# Reading a nanobody interface on a Burkholderiales copper-binding protein

The target, a copper-binding protein from Burkholderiales or one domain of it: MPTAAAAAAATEPARNSLPWAEAEVRRVDAAAGKISLKHGDIKNLDMPPMTMVFQLRDKALLGNLKAGDRVRFTADKVNGSYTVVDIQPLP

The starting binder, a nanobody: QVQLQESGGGLVQAGGSLRVSCAASGRTVSDLDTAWFRQAPGKEREFLAAMETDGTTYYGDSVRGRFTISRDYAKNSVDLQLDGLRPEDTAVYYCAAWLWEYDDEEESIEEYWGQGTQVTVSS

Structure prediction before any mutation:
């Protein structure tokens, strides 16, 4: 593990090895921090391509995302909920 | 406003079958995106199957070919037929549903869960 200073300067946040999946944003509930994603395979969750509602771990992750945007994201089970850990617009 | 009630759980021998049902009230089941999950003691909740409002179905790899999701319009329910049951299928089975609402220029995703029904598979 890098030192705290090295982690802050050189290492990405510890979302570690969660696999990226791609999706289209279908619906957003910004107030509740929920997002509906039409996504591809999510290897760590045994989820096939489908549309599913996720809780955002942090509402700030939503940024300016809106229905129709294409994204990549990581997800995990957090406190029993299917949770988006990181999400970004696709380049 | 929408309530979900699971039923049909129980004790069954390995190799057996059960049908669990999720009755919806407050809305017609065909207006809801629905899914089934399970949670065994000490384990995280696991996705099993889903049905979208248009009837499209999805299955987790661990249950594909053994479990079948369907609707029963007479009971206003989404059902899961559990075939080829094994002791590791022992869990509380939960139904979930989602309803999209657009009101006052705001979108909301309403999420509903049942209280679960216990399935116990003996060896």
């Amino acid at each position: 593990m890098p030192t705290a200073a090295a982690a802050a300067a050189a290492t990405e946040p510890a979302r570690n090895s969660l696999p990226w999946a791609e999706a289209e944003v279908r619906r957003v509930d910004a107030a509740a921090g929920k997002i509906s994603l039409k996504h591809g395979d999510i290897k760590n969750l045994d989820m096939p391509p489908m549309t599913m509602v996720f809780q955002l771990r942090d509402k700030a992750l939503l940024g300016n995302l809106k229905a129709g945007d294409r994204v990549r994201f990581t997800a995990d089970k957090v406190n029993g909920s299917y949770t988006v850990v990181d999400i970004q617009p696709l380049p | 406003q929408v309530q979900l009630q699971e039923s049909g759980g129980g004790l069954v021998q390995a190799g057996g079958s059960l049908r669990v049902s999720c009755a919806a009230s407050g809305r017609t089941v065909s207006d809801l995106d629905t899914a089934w999950f399970r949670q065994a003691p000490g384990k995280e909740r696991e996705f099993l199957a889903a049905m979208e409002t248009d009837g499209t179905t999805y299955y987790g790899d661990s249950v594909r070919g053994r479990f079948t999701i369907s609707r029963d319009y007479a009971k206003n329910s989404v059902d899961l037929q559990l075939d080829g049951l094994r002791p590791e299928d022992t869990a509380v089975y939960y139904c979930a549903a989602w309803l999209w609402e657009y009101d006052d220029e705001e979108e909301s995703i309403e999420e509903y869960w049942g209280q679960g029904t216990q399935v116990t598979v003996s060896s």

The site spans the target's strand segments Arg26–Asp29, Lys34–Ser36 and Met50–Val53, the Asp46–Pro49 loop, and a patch around Lys77 and Tyr82. The nanobody's framework meets that patch and the loop, CDR2 lies against target Pro49 and Met50, and CDR3 reaches from target Met52 to Arg27. Numbering is sequential along each chain and follows no antibody scheme.

All structures and binding effects described here are computed, not measured. Each step makes substitutions in the binder and is compared with the running best, initially the starting nanobody. Substitutions carry forward only when they produce a new running best.

## CDR2 and CDR3 across the site

Step 1, p.Tyr58Ser/p.Tyr59Trp/p.Glu107Asp, gives a large predicted loss. In CDR2, Tyr58 rests against target Pro49 and Met50, whereas the short serine reaches only Met50. Binder positions 59 and 107 graze the target both before and after. The missing ring is a plausible cause, though the substitutions cannot be separated.

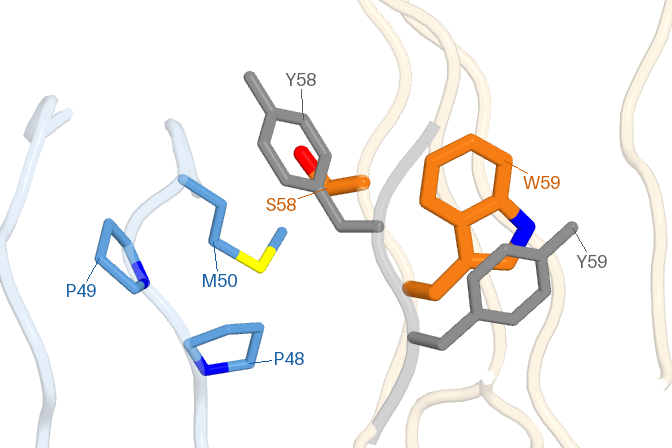
Binder p.Tyr58Ser/p.Tyr59Trp beside target Pro48, Pro49 and Met50, with old side chains gray, new ones orange and target residues blue. These views use one predicted model apiece and draw its polar contacts as dashes; the text follows the consensus of the predictions, so the two can differ.

In step 2, p.Tyr58Arg/p.Ser108Arg/p.Ile109Phe, the modelled interaction gets much weaker. The original Ile109 in CDR3 nestles among target Arg27, Asp29, Lys34, Ile35 and Val53, with a backbone hydrogen bond to Asp29. Phenylalanine may be too bulky there, but the complex cannot be modelled reliably, so the new contacts are unknown.

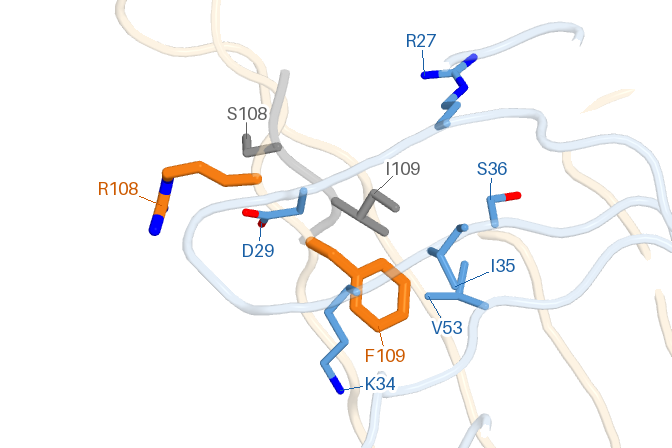
Binder p.Ser108Arg/p.Ile109Phe with target Arg27, Asp29, Lys34, Ile35, Ser36 and Val53.

Step 3, p.Trp98His, is expected to reduce affinity. This CDR3 tryptophan covers target Met52 and Val53, while the smaller, more polar histidine keeps only Val53. Binder Ile109 also slips away from target Arg27 and Ile35. The broad indole ring probably suits this hydrophobic patch better.

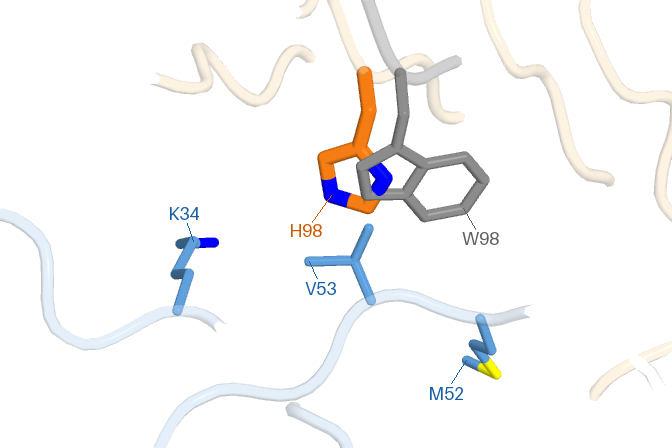
Binder p.Trp98His near target Lys34, Met52 and Val53.

Step 4, p.Glu52Lys/p.Leu99Tyr, is expected to hurt considerably. Glu52 in CDR2 brushes target Thr51, but lysine finds no stable partner, and neither does either residue at CDR3 position 99. Further away, binder Ile109 loses its packing against target Asp29 and Ile35. The charge reversal may shift the pose, although the local contacts explain little.

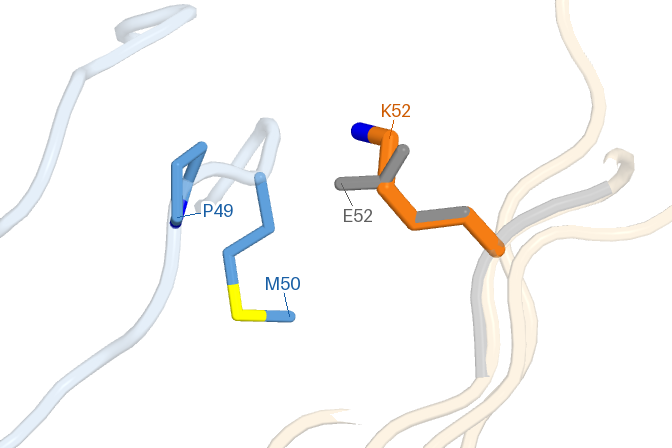
Binder p.Glu52Lys near target Pro49 and Met50, with the old binder laid onto the new pose.

## The target's Lys34 and Met50 strands

With step 5, p.Tyr58Ser/p.Ile109Thr, the modelled interaction gets weaker. Binder Ser58 again misses target Pro49. Thr109 preserves the backbone hydrogen bond to target Asp29, but of isoleucine's packing partners it retains only Lys34. Binder Trp100 and Glu107 pick up contacts along the target's Arg27 strand, apparently too little to offset the loss of nonpolar surface.

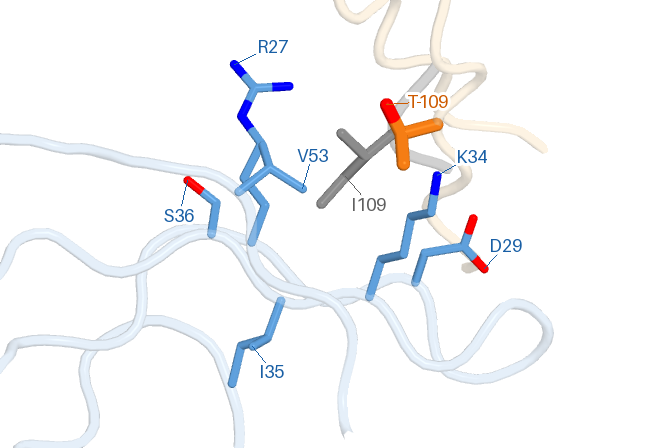
Binder p.Ile109Thr among target Arg27, Asp29, Lys34, Ile35, Ser36 and Val53.

Step 6, p.Tyr59Arg/p.Ser108Lys/p.Glu111Asp, brings a predicted loss. The shorter Asp111 in CDR3 still forms a salt bridge with target Lys34, and binder positions 59 and 108 remain peripheral. Framework Phe47 loses target Met47, while binder Ile109 gains a backbone hydrogen bond to Lys34. These mixed changes identify no clear cause.

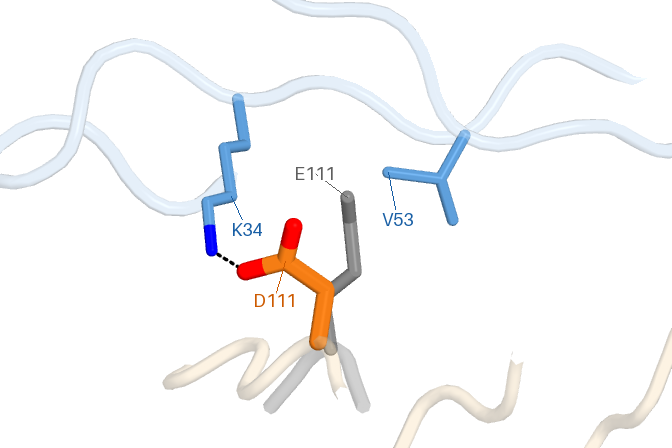
Binder p.Glu111Asp beside target Lys34 and Val53.

For step 7, p.Tyr58Met/p.Ser108Thr, the predicted loss is large. A flexible chain replaces the ring lying on target Pro49 and Met50, and threonine replaces a serine that only skims target Asp29. Position 58 seems the likelier cause, but no trustworthy pose emerges to support that inference.

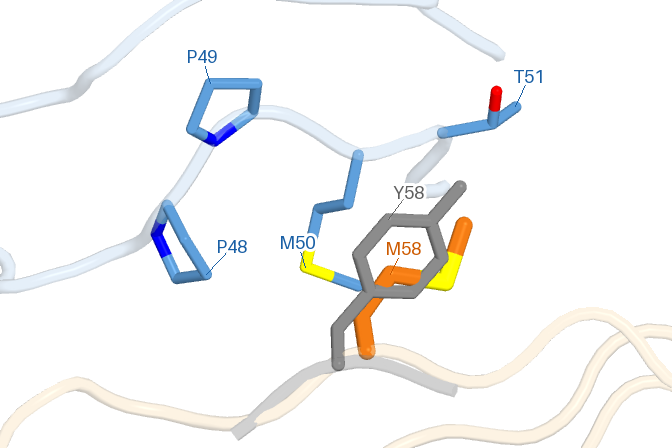
Binder p.Tyr58Met with target Pro48, Pro49, Met50 and Thr51.

Step 8, p.Trp98Asn/p.Trp100Thr, is expected to reduce affinity sharply. Binder Asn98 touches target Val53 but gives up Met52. Thr100 stays against target Arg27, as tryptophan does, and adds a hydrogen bond to it. That bond probably cannot repay the removal of both large aromatic surfaces from CDR3.

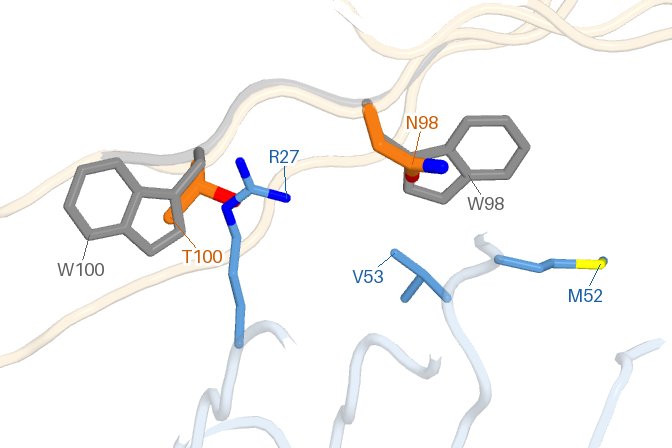
Binder p.Trp98Asn/p.Trp100Thr facing target Arg27, Met52 and Val53.

## Along the binder's CDR3

Step 9, p.Leu99Tyr/p.Ser108Lys/p.Glu110His, yields a predicted gain and becomes the running best. Binder positions 99 and 110 have no lasting target contact before or after, and Lys108, like serine, only grazes target Asp29. Nearby, binder Glu107 now leans on target Arg27. A change in loop shape or charge might be responsible, but the contacts do not settle it. Tyr99 and Lys108 each appear in earlier predicted losses, which shows how little a combined result says about its parts.

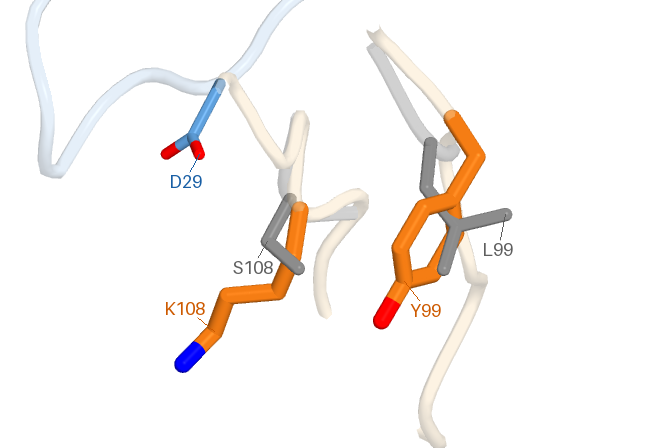
Binder p.Leu99Tyr/p.Ser108Lys, with target Asp29.

In step 10, p.Ile109Trp makes the modelled interaction much weaker. Tryptophan keeps the backbone hydrogen bond to target Asp29 and the contacts with Lys34 and Val53, but no longer packs against Arg27, Asp29 or Ile35. Binder Trp98 loses target Val53, and Glu107 loses a hydrogen bond to the target's Val28 backbone, although Trp100 gains contacts. The large ring appears to rearrange the loop where isoleucine fits snugly.

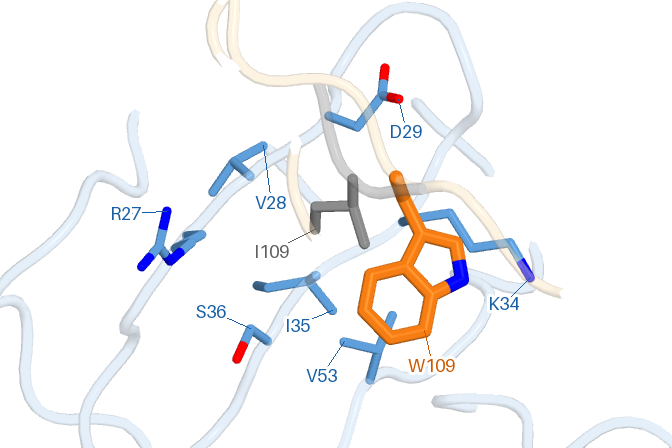
Binder p.Ile109Trp among target Arg27, Val28, Asp29, Lys34, Ile35, Ser36 and Val53.

Step 11, p.Trp98Val, is expected to hurt. Like histidine and asparagine, valine touches target Val53 but falls short of Met52. Because valine is nonpolar, the result suggests that this position needs reach as well as hydrophobic character.

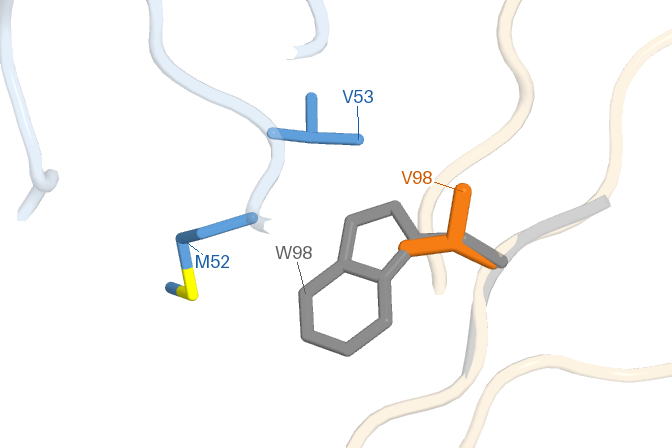
Binder p.Trp98Val beside target Met52 and Val53.

## The target's Pro49 loop and Arg27 strand

Step 12, p.Tyr58His, is expected to enhance affinity, and it carries forward into the running best. Histidine keeps the contact with target Met50 and exchanges tyrosine's packing on Pro49 for a hydrogen bond to that residue's backbone. Proline has no backbone NH, so its carbonyl is the available partner. A compact ring that can donate a hydrogen bond seems well matched to this spot.

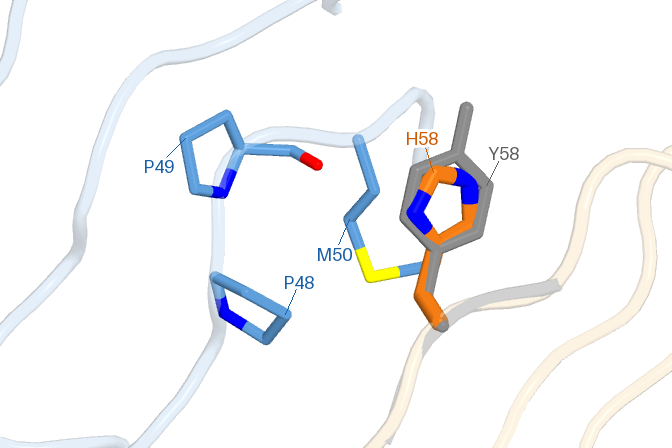
Binder p.Tyr58His beside target Pro48, Pro49 and Met50.

With step 13, p.Thr56Ser/p.Trp100Tyr, the modelled interaction gets stronger, giving a new running best. Position 56 in CDR2 has no steady contact with either side chain. Binder Tyr100 retains target Arg27 and also reaches Val53. In the framework, Phe47 takes over target Met52 from Phe37, and Asp61 makes a backbone hydrogen bond with target Asp46, despite their like charges. The slimmer aromatic ring may seat better, though serine's contribution is not tested separately.

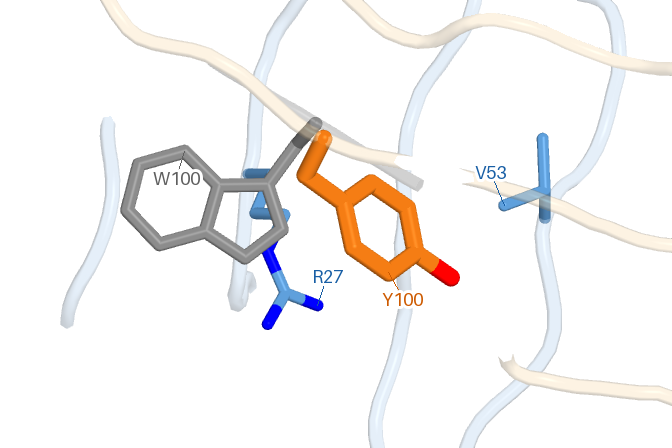
Binder p.Trp100Tyr with target Arg27 and Val53.

Step 14, p.Glu107Gln, leaves predicted affinity essentially unchanged, so binder Glu107 stays. Both side chains lie against target Arg27 and form a hydrogen bond to the Val28 backbone. Since the neutral amide does the same job, negative charge appears dispensable here, even beside an arginine.

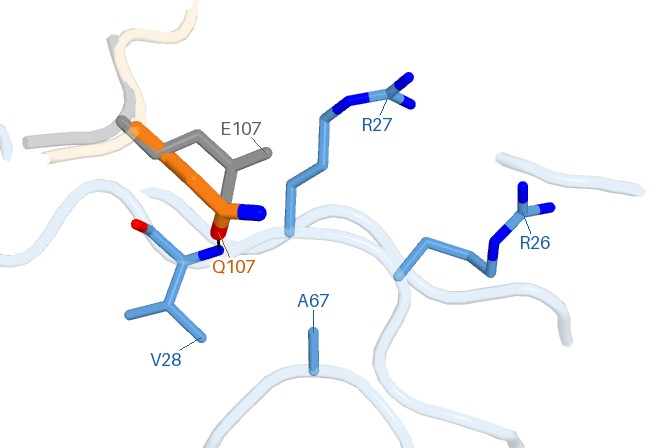
Binder p.Glu107Gln with target Arg26, Arg27, Val28 and Ala67.

A large predicted loss follows step 15, p.His58Leu. Leucine still touches target Met50, but its hydrocarbon side chain cannot form the hydrogen bond to Pro49. Framework Arg45 and Phe47 also lose their backbone hydrogen bonds to target Tyr82. This suggests that position 58 helps align the wider interface, and that contact with Met50 alone is insufficient.

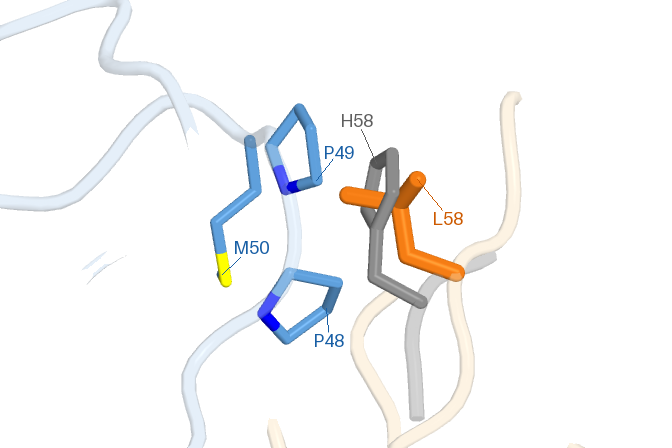
Binder p.His58Leu beside target Pro48, Pro49 and Met50.

## CDR3 around target Asp29

Step 16, p.Tyr100Lys/p.Ile109Leu, is expected to hurt badly. Binder Lys100 gives up target Val53 and places a positive charge beside Arg27. Leu109 keeps all of isoleucine's partners, adding target Ser36 and a backbone hydrogen bond to Lys34. Charge repulsion and the lost ring are therefore the more obvious suspects, but leucine is not cleared, since extra contacts need not mean a better fit.

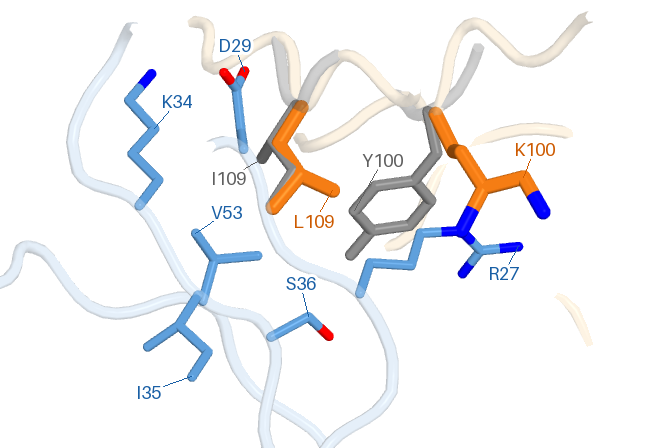
Binder p.Tyr100Lys/p.Ile109Leu among target Arg27, Asp29, Lys34, Ile35, Ser36 and Val53.

In step 17, p.His58Tyr/p.Ile109Pro, the modelled interaction weakens greatly. No dependable pose is available, so any explanation rests on chemistry. Restoring tyrosine undoes the predicted gain of step 12. Proline at binder position 109 restricts the backbone and removes its NH, which could break the hydrogen bond to target Asp29.

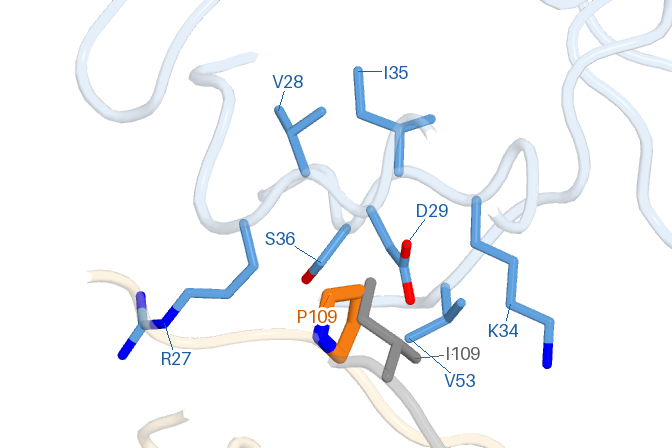
Binder p.Ile109Pro with target Arg27, Val28, Asp29, Lys34, Ile35, Ser36 and Val53.

Step 18, p.Lys108Arg, produces no clear predicted gain or loss, and the running best keeps lysine. Arginine skims target Ala31 as well as Asp29, but neither side chain forms a salt bridge. This peripheral position seems to accept either positive residue.

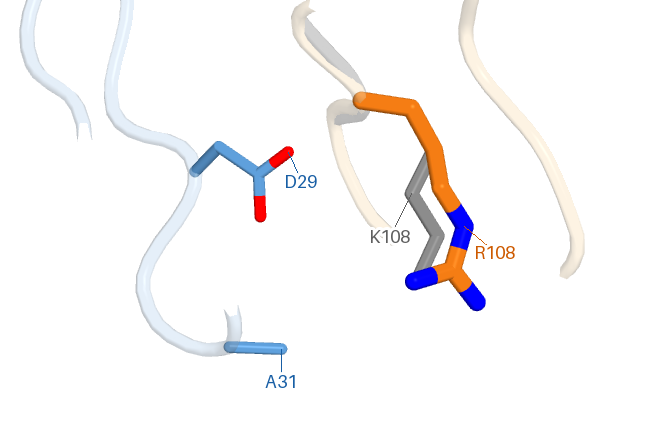
Binder p.Lys108Arg near target Asp29 and Ala31.

## The whole interface

The best design overall comes from step 13 and carries p.Thr56Ser/p.Tyr58His/p.Leu99Tyr/p.Trp100Tyr/p.Ser108Lys/p.Glu110His. Its modelled interaction is much stronger than that of the starting nanobody, and the interface is predicted with confidence.

Its sequence: QVQLQESGGGLVQAGGSLRVSCAASGRTVSDLDTAWFRQAPGKEREFLAAMETDGSTHYGDSVRGRFTISRDYAKNSVDLQLDGLRPEDTAVYYCAAWYYEYDDEEEKIHEYWGQGTQVTVSS

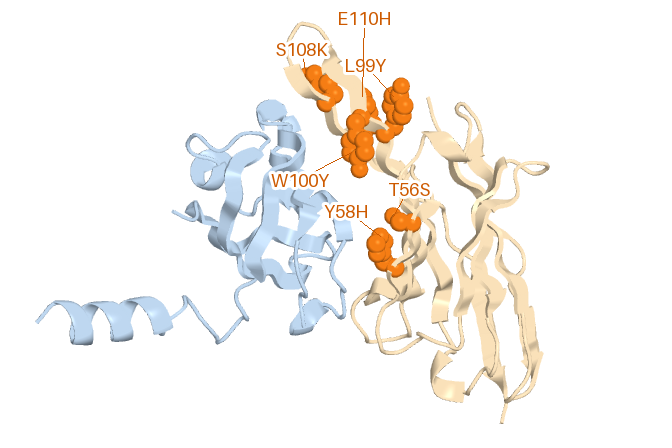
The whole final complex, with the target pale blue, the binder pale orange and side chains that differ from the start as orange spheres.

## What this target wants from a binder

The predictions favor a compact, hydrogen-bonding ring at binder position 58, where histidine meets the target's Pro49 backbone and Met50. In CDR3 they favor the broad ring of Trp98 over target Met52 and Val53, and an aromatic residue at position 100, with tyrosine spanning Arg27 and Val53 in the best design. At position 109 they favor a medium-sized, branched hydrophobic side chain, with a backbone free to bond to target Asp29. No design that replaces this isoleucine improves the prediction.

Around this core, the best design keeps the salt bridge from binder Glu111 to target Lys34 and the hydrogen bond from binder Glu52 to the target's Thr51 backbone. Framework Phe47 lies against the target's methionines and, with Arg45, makes backbone hydrogen bonds to Tyr82, although these framework positions are never varied. Binder position 107 accepts glutamate or glutamine, and position 108 lysine or arginine.

The predictions argue against shrinking Trp98, putting a bulky ring at position 109, or using a purely aliphatic side chain at position 58. Less firmly, because the evidence comes from combined substitutions, they also disfavor serine at 58, proline or threonine at 109, lysine at 52, and a positive charge facing target Arg27.